# Editing an antibody Fv against ZapA

The target is the bacterial cell division protein ZapA: MEVKLRIRDQEYLVKSDGSEEEILRIAQYVNSKIEEASVEGLSEKKTAVLAALHIASDYFQALKERDEAFARKRKKAEALIEHIDSIMAQQLQANPVRRIETSDSVE

The starting Fv, numbered sequentially along each chain: VH: EVQLVESGGGLVQPGGSLRLSCAASGFNFFFSTIHWVRQAPGKGLEWVAKIAAFTGKTYYADSVKGRFTISADTSKNTAYLQMNSLRAEDTAVYYCSRHRGGDPGNVLGYWGQGTLVTVSS VL: DIQMTQSPSSLSASVGDRVTITCRASQDISYYLAWYQQKPGKAPKLLIYSADILRSGVPSRFSGSRSGTDFTLTISSLQPEDFATYYCQQTYSYTTVTFGQGTKVEIK

Computed backbone of the complex, before any changes:
């Protein structure tokens, strides 16, 4: 399947097994970065490099935000585990003499 | 955490000038596009301007061209909106905003709390 | 400039109702549309970008769709925290940004 997309002044026919929508979204993202990097006196090659740097910066910011989100989830899970451990410790304290029957009590 | 904090709003007479500041933290400011968006009391959102901090390239709404200047100081992680020749219709809450990283187009993912500008005799 | 026309300008609904807000672009903008929620005295908050992609942390009761130049925001079961004003925004233009005029969702 061929998808026609436009990057700046050039049109491309791209063969893809993927979604046309996704490819067009990628093209629009790249075009927005090229537009923001385009200033008078800057060559097309340097403009493309600046756009690539901006895209890479967005990528690393997204990774940072993902890692921070995982850390918050982990901290939340650790707090829950500590609460569960506290409850279990209170249950052991409330029944400090376990019966034994070799095994004692539950919990 | 991404934070944007506007300041510099206040009361100013028609024809006057005011400079707004947008202090940024929690992201790479140099590789950011910063927008100003305003909202008149009881009205909808109106985009004002944007700057690509890494090139200094600026874009303006027609309603403010020639009167407002957006700028950025990457050493201070701060964007500015210099507003000259103010009119009553410029009265609004002014928000600064940053594009959402990884989004196509001008998707505004992060917003400050706003600063009020009142243009009145 | 690309103009964005929202409808209705306001609506009243009860908790649990299905709510639909529409936004029409004055030209083809492909999928390049975002939706924002704003509560009184607060900054707007991004809900949806690229017409139908939920931002991380946005409840799944929100959804977006596109038919040509018509875009729809749907809240499948309205919650008390959803009473707010909603704005669409075209994200097609590289150089300018345009919002719809807003839709206020009020308690019935």
């Amino acid at each position: 399947m061929e998808v026609k997309l436009r990057i700046r002044d050039q049109e491309y026919l791209v063969k893809s097994d993927g979604s046309e929508e996704e490819i067009l979204r990628i093209a629009q993202y790249v075009n927005s970065k090229i537009e923001e990097a385009s200033v008078e006196g800057l060559s097309e090659k340097k403009t493309a490099v600046l756009a690539a740097l901006h895209i890479a910066s967005d990528y690393f910011q997204a990774l940072k935000e993902r890692d921070e989100a995982f850390a918050r989830k982990r901290k939340k899970a650790e707090a829950l585990i500590e609460h569960i451990d506290s409850i279990m410790a209170q249950q052991l304290q409330a029944n400090p003499v376990r019966r034994i029957e070799t095994s004692d009590s539950v919990e | 955490e991404v934070q944007l904090v506007e300041s510099g709003g206040g009361l100013v007479q028609p024809g006057g000038s005011l400079r707004l500041s947008c202090a940024a933290s929690g992201f790479n400011f140099f590789f950011s596009t910063i927008h100003w968006v305003r909202q008149a009391p009881g009205k909808g959102l109106e985009w004002v301007a944007k700057i690509a901090a890494f090139t200094g390239k600026t874009y303006y709404a027609d309603s403010v061209k020639g009167r407002f200047t957006i700028s950025a100081d990457t050493s201070k992680n701060t964007a500015y909106l210099q507003m000259n020749s103010l009119r009553a219709e410029d009265t609004a809450v002014y928000y600064c905003s940053r594009h959402r990283g990884g989004d196509p187009g001008n998707v505004l993912g992060y917003w400050g709390q706003g600063t009020l500008v009142t243009v009145s005799s | 400039d690309i103009q964005m026309t929202q409808s209705p300008s306001s609506l009243s609904a009860s908790v649990g109702d299905r709510v639909t807000i529409t936004c029409r672009a004055s030209q083809d903008i492909s999928y390049y549309l975002a939706w924002y929620q704003q509560k009184p005295g607060k900054a707007p908050k991004l809900l949806i970008y690229s017409a139908d992609i939920l931002r991380s942390g946005v409840p799944s009761r929100f959804s977006g769709s596109r038919s040509g130049t018509d875009f729809t925001l749907t809240i499948s079961s309205l919650q008390p925290e959803d009473f707010a004003t909603y704005y669409c925004q075209q994200t097609y233009s590289y150089t300018t940004v345009t919002f719809g005029q807003g839709t206020k969702v009020e308690i019935k």

All structures and binding effects here are model predictions, so experiments might tell a different story.

## Round 1: VH T55S

Q: VH T55 hydrogen bonds to the backbone of ZapA's E36 and rests against A37 and V39 (residues without a VH or VL label are ZapA's). With VH T55S, is binding tightened or loosened?

A: Seemingly neither, in the model. Serine keeps the hydrogen bond and the A37 contact but loses V39, so threonine's methyl group looks dispensable. The parent sequence, our running best, stays as it is.

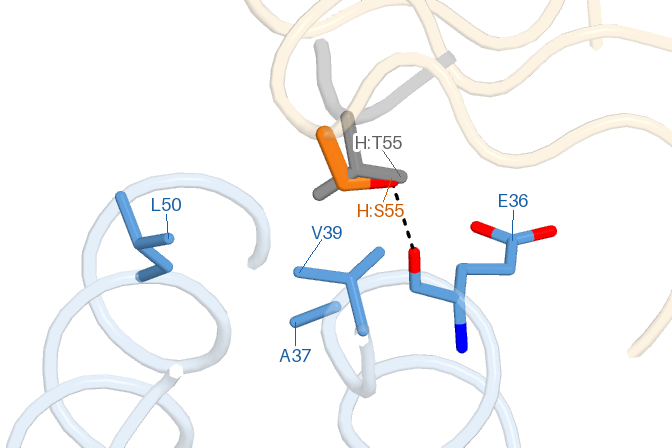
VH T55S, with the old side chain gray, the new one orange, and ZapA's E36, A37, V39 and L50 blue. The close-ups each come from a single predicted structure, whose polar contacts are dashed; some don't hold up in repeat predictions, and the text doesn't count them.

## Round 2: VH G102V

Q: The backbone of VH G102, in CDR-H3, hydrogen bonds to D58. Is binding preserved in the VH G102V variant?

A: Yes, predicted binding is essentially preserved. Valine leans against D58, which loses its hydrogen bonds to this position and VH H99. New contacts from neighboring loop residues to K33 and R25 may compensate. The edit is not kept.

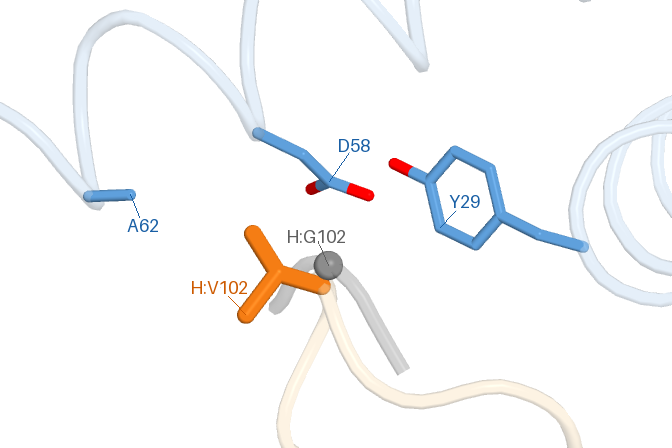
VH G102V beside ZapA's Y29, D58 and A62.

## Round 3: VH F54V and VH Y59R

Q: In CDR-H2, VH F54 touches E36, A37, L50 and H54, while VH Y59 hydrogen bonds to the backbone and side chain of E35. What do VH F54V and VH Y59R do to affinity?

A: Nothing meaningful; predicted affinity holds steady. Valine retains only L50, and arginine forms a salt bridge with E35. The charge pairing might offset the lost packing, but neither edit is carried forward.

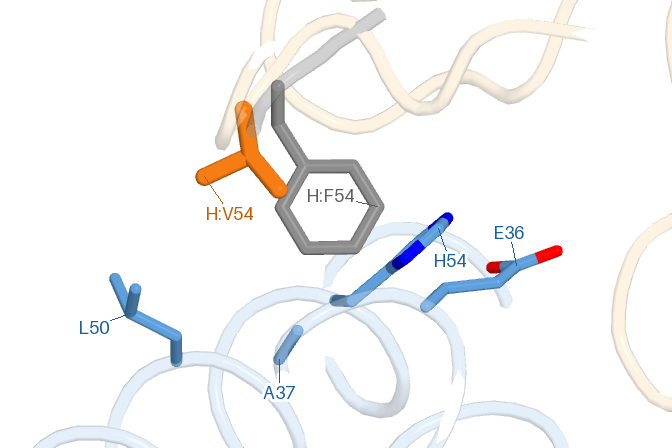
VH F54V with ZapA's E36, A37, L50 and H54.

## Round 4: VH G101I and VH G102P

Q: VH G101 only grazes D58, while VH G102 makes a backbone hydrogen bond to it. With VH G101I and VH G102P, is binding tightened or loosened?

A: Tightened, by the look of the prediction. Isoleucine settles against D58 and Q61, and proline brushes Y29 and A62. Elsewhere, VH R98 gains a salt bridge with E65. Added packing and a stiffer loop could both contribute, and the pair enters the parent sequence.

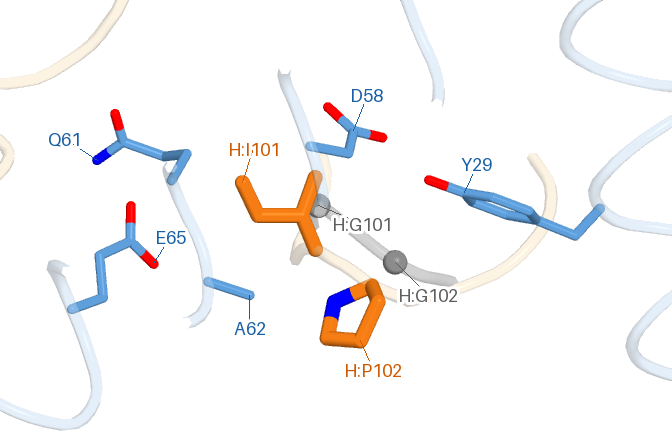
VH G101I and VH G102P among ZapA's Y29, D58, Q61, A62 and E65.

## Round 5: VH F27S and VL Y32L

Q: VH F27 now contacts Q61, and VL Y32 lies against Q28 while hydrogen bonding to the L24 backbone. Is binding preserved with VH F27S and VL Y32L?

A: No, computed binding is reduced. Serine makes no lasting contact, leucine keeps only Q28, and VH G26 loses a backbone hydrogen bond to Q61. Removing either aromatic ring could be responsible, and both edits are dropped.

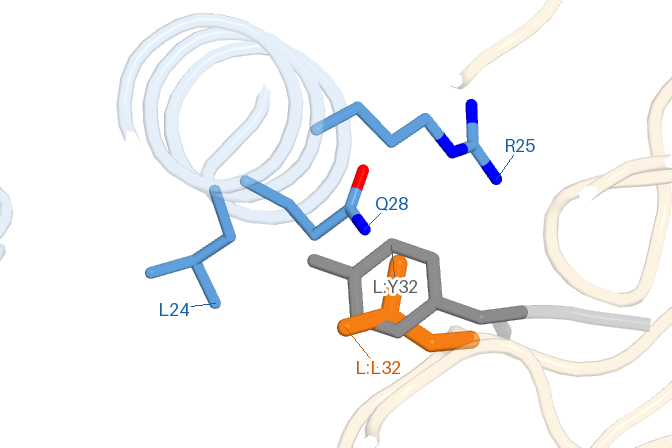
VL Y32L next to ZapA's L24, R25 and Q28.

## Round 6: VH F54K and VH I101L

Q: VH F54 sits against A37, L50 and H54, and VH I101 against D58 and Q61. What do VH F54K and VH I101L do to affinity?

A: They lower predicted affinity. Lysine touches only L50, leucine shifts to Y29, D58 and A62, and the VH R98 salt bridge moves from E65 to D58. A charge may suit the partly nonpolar patch poorly, though the changes in CDR-H3 could matter too. Neither edit stays.

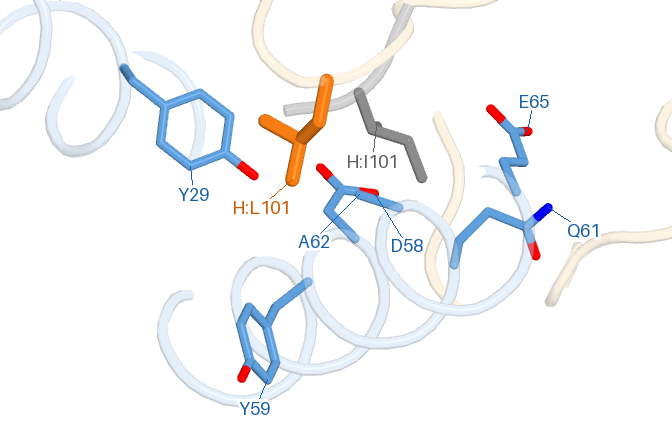
VH I101L with ZapA's Y29, D58, Q61, A62 and E65.

## Round 7: VL Y32F

Q: VL Y32, in CDR-L1, touches Q28 and hydrogen bonds to the L24 backbone. Does VL Y32F tighten or loosen binding?

A: It tightens it, according to the model. Phenylalanine gives up the hydrogen bond but lies across L24, R25 and Q28, while VL Y94 gains a hydrogen bond to N31. Without its hydroxyl, the ring probably fits this helix more snugly. The edit joins the parent sequence.

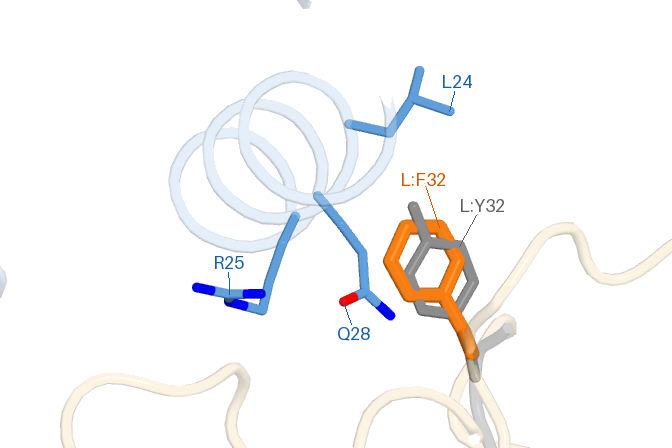
VL Y32F beside ZapA's L24, R25 and Q28.

## Round 8: VH S32R and VH Y59K

Q: VH S32, in CDR-H1, hardly reaches H54, whereas VH Y59 holds E35 through packing and hydrogen bonds. Is binding preserved with VH S32R and VH Y59K?

A: No, it is predicted to weaken. Arginine hydrogen bonds to S57, pairs with D58 and touches Q61. But lysine only skims E35, and VH K50 loses its salt bridge with E36. Those losses seem to outweigh the gains, and the parent sequence stands.

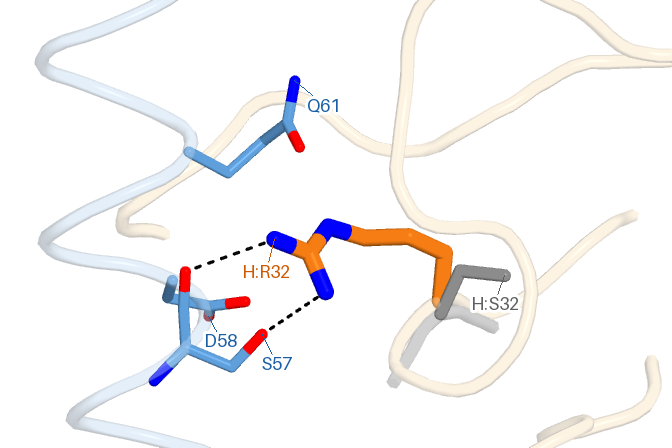
VH S32R with ZapA's S57, D58 and Q61.

## Round 9: VL I53T and VL Y94P

Q: VL I53 grazes R25, while VL Y94, in CDR-L3, covers Q28, N31, S32 and E35 and hydrogen bonds to N31. What do VL I53T and VL Y94P do to affinity?

A: Very little, as modelled. Threonine still grazes R25, and proline keeps only E35. The contacts don't explain why losing so much costs so little. Neither edit is adopted.

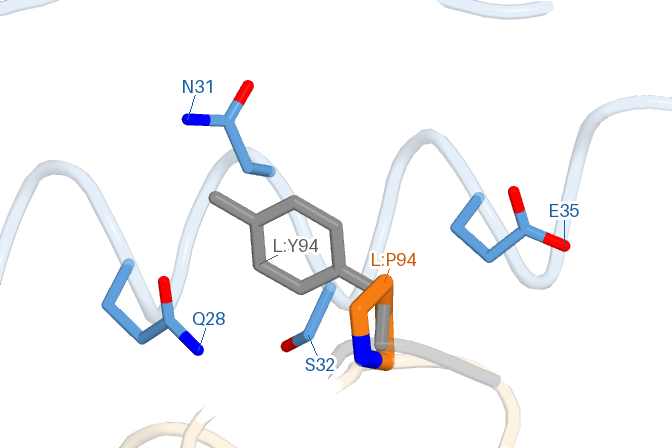
VL Y94P facing ZapA's Q28, N31, S32 and E35.

## Round 10: VH T33F and VL Y94V

Q: VH T33 touches and hydrogen bonds to E36, and VL Y94 spans the helix from Q28 to E35. With VH T33F and VL Y94V, is binding tightened or loosened?

A: Greatly loosened, the model suggests. Phenylalanine meets E36 without a hydrogen bond, valine keeps S32 and E35, and the salt bridge from VH K50 to E36 disappears. Since round 9 tolerates losing VL Y94, crowding at E36 is the likelier cause, though the edits aren't tested separately. Both are discarded.

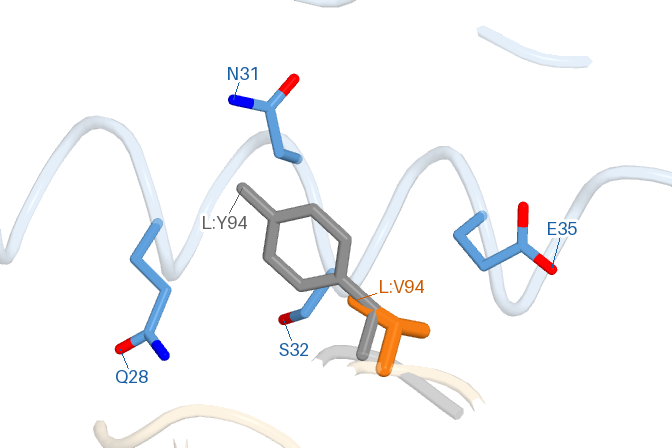
VL Y94V alongside ZapA's Q28, N31, S32 and E35.

## Round 11: VH D103G and VL Y94L

Q: VH D103 makes only glancing contact with R25, Y29 and K33, while VL Y94 covers Q28, N31, S32 and E35. Is binding preserved with VH D103G and VL Y94L?

A: Preserved and improved, in the prediction. The glycine backbone hydrogen bonds to K33, leucine rests on N31, S32 and E35, and VL I53 closes in on R25. Glycine may let the loop approach K33 while leucine supplies enough packing. Both enter the parent sequence.

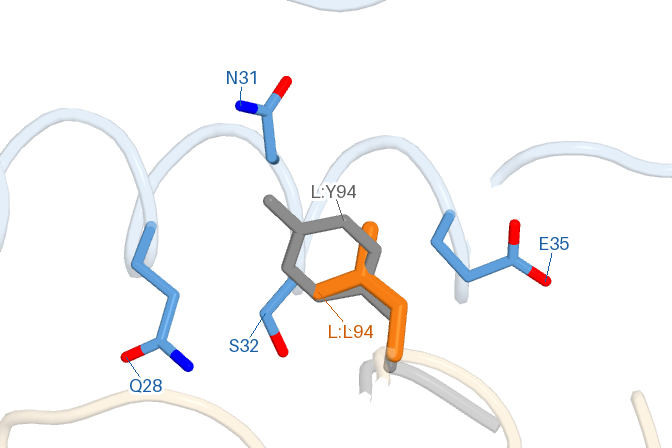
VL Y94L with ZapA's Q28, N31, S32 and E35.

## Round 12: VH H99D and VH R100L

Q: VH H99 hydrogen bonds to K33, and VH R100 has no consistent partner on ZapA. What do VH H99D and VH R100L do to affinity?

A: Computed affinity holds steady. Aspartate forms a salt bridge with K33 but sits near the negative E36, so attraction and repulsion may cancel. Leucine finds no partner either, and the parent sequence is unchanged.

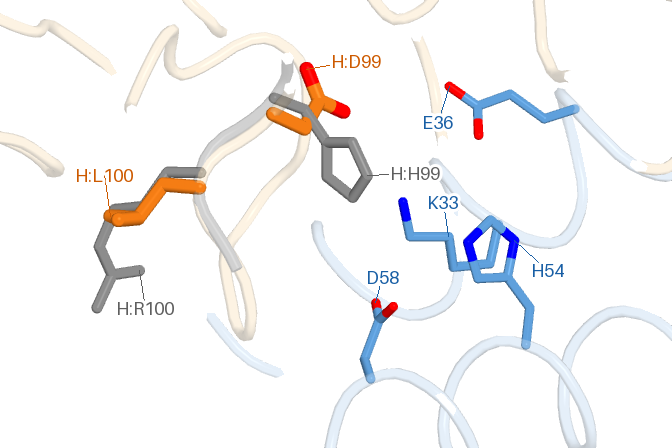
VH H99D and VH R100L with ZapA's K33, E36, H54 and D58.

## Round 13: VH I101P and VL Y31F

Q: VH I101 now contacts D58, Q61 and A62, and VL Y31 lies on E21 and L24. With VH I101P and VL Y31F, is binding tightened or loosened?

A: Neither, going by the prediction. Proline keeps D58 and Q61, phenylalanine adds R25, and CDR-H3 gains hydrogen bonds to D58. However, VH R98 loses its salt bridge with E65. The trade looks even, and neither edit is kept.

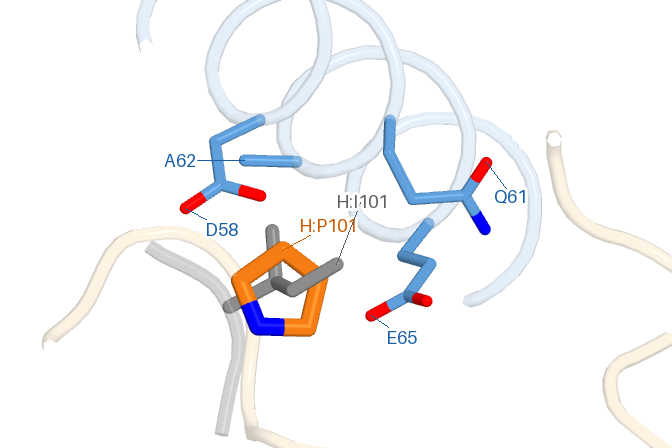
VH I101P beside ZapA's D58, Q61, A62 and E65.

## Round 14: VH F31Y

Q: VH F31 nestles against L53, H54 and S57, with a backbone hydrogen bond to H54. Is binding preserved in the VH F31Y variant?

A: Yes, modelled binding is about the same. Tyrosine loses L53 and the hydrogen bond, but a ring against H54 and S57 may be enough. The parent sequence keeps phenylalanine.

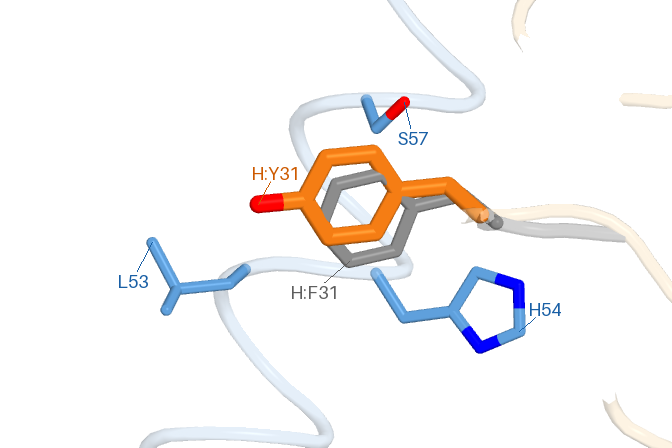
VH F31Y with ZapA's L53, H54 and S57.

## Round 15: VH A52Y

Q: VH A52, in CDR-H2, sits against E36. What does VH A52Y do to affinity?

A: It lowers the expected affinity. Tyrosine reaches both E35 and E36, but E36 loses its salt bridge with VH K50 and its packing against VH T33 and VH K57. The bulky ring probably displaces these partners. Alanine stays.

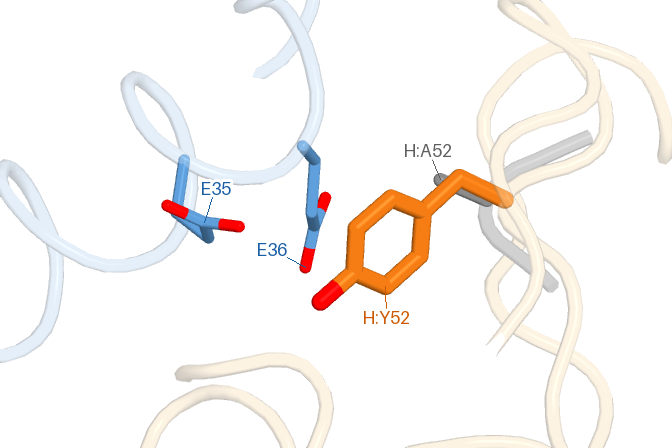
VH A52Y next to ZapA's E35 and E36.

## Round 16: VH A52S and VH G103R

Q: VH A52 touches E36, and the backbone of VH G103 hydrogen bonds to K33. With VH A52S and VH G103R, is binding tightened or loosened?

A: Loosened, by the model's account. Serine still touches E36, but arginine loses the K33 bond and merely brushes Y29, while VH T55 slips off A37 and V39. CDR-H3 may need glycine's flexibility to reach K33, although serine could share the blame. Neither edit is retained.

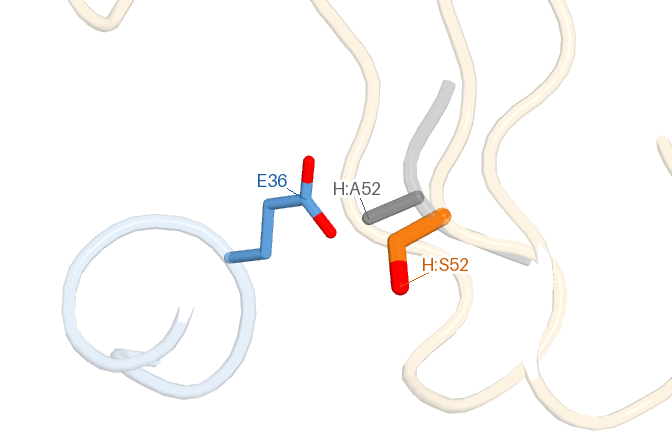
VH A52S beside ZapA's E36.

## The resulting design

The best design carries VH G101I, VH G102P, VH D103G, VL Y32F and VL Y94L. It is predicted to bind far better than the starting Fv, with moderate confidence in the modelled interface.

Its sequence: VH: EVQLVESGGGLVQPGGSLRLSCAASGFNFFFSTIHWVRQAPGKGLEWVAKIAAFTGKTYYADSVKGRFTISADTSKNTAYLQMNSLRAEDTAVYYCSRHRIPGPGNVLGYWGQGTLVTVSS VL: DIQMTQSPSSLSASVGDRVTITCRASQDISYFLAWYQQKPGKAPKLLIYSADILRSGVPSRFSGSRSGTDFTLTISSLQPEDFATYYCQQTYSLTTVTFGQGTKVEIK

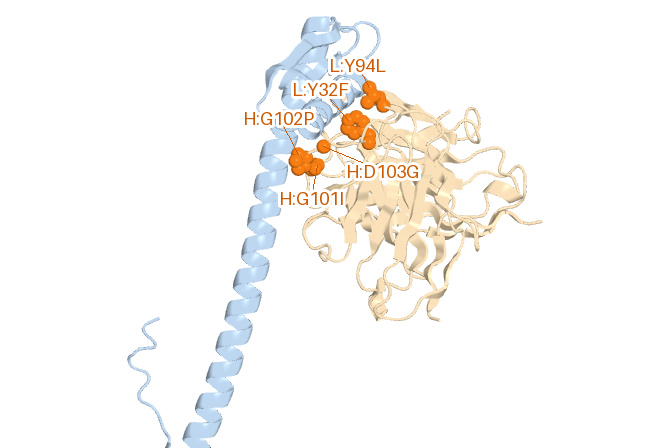
The whole complex, with ZapA pale blue, the Fv pale orange and the side chains that differ from the start as orange spheres.

## What ZapA wants from a binder

The predictions favor an intact polar network around E35 and E36: positive charges at VH K50 and VH K57, hydroxyl groups at VH T33 and VH Y59, and a small side chain at VH A52. In CDR-H3, they favor VH I101 and VH P102 together against the helical surface around D58, Q61 and A62, with VH R98 pairing with E65.

Across the interface, the model prefers phenylalanine at VL position 32, lying on L24, R25 and Q28. It also favors nonpolar VL L94 in combination with VH G103, whose backbone reaches K33. The rings of VH F31 and VH F54 cover the area around H54, though both show some tolerance for replacement.

The main things to avoid appear to be bulky rings beside E36 and new contacts bought at that residue's expense. Every variant that loses the salt bridge between VH K50 and E36 is predicted to bind more weakly, whatever it gains elsewhere.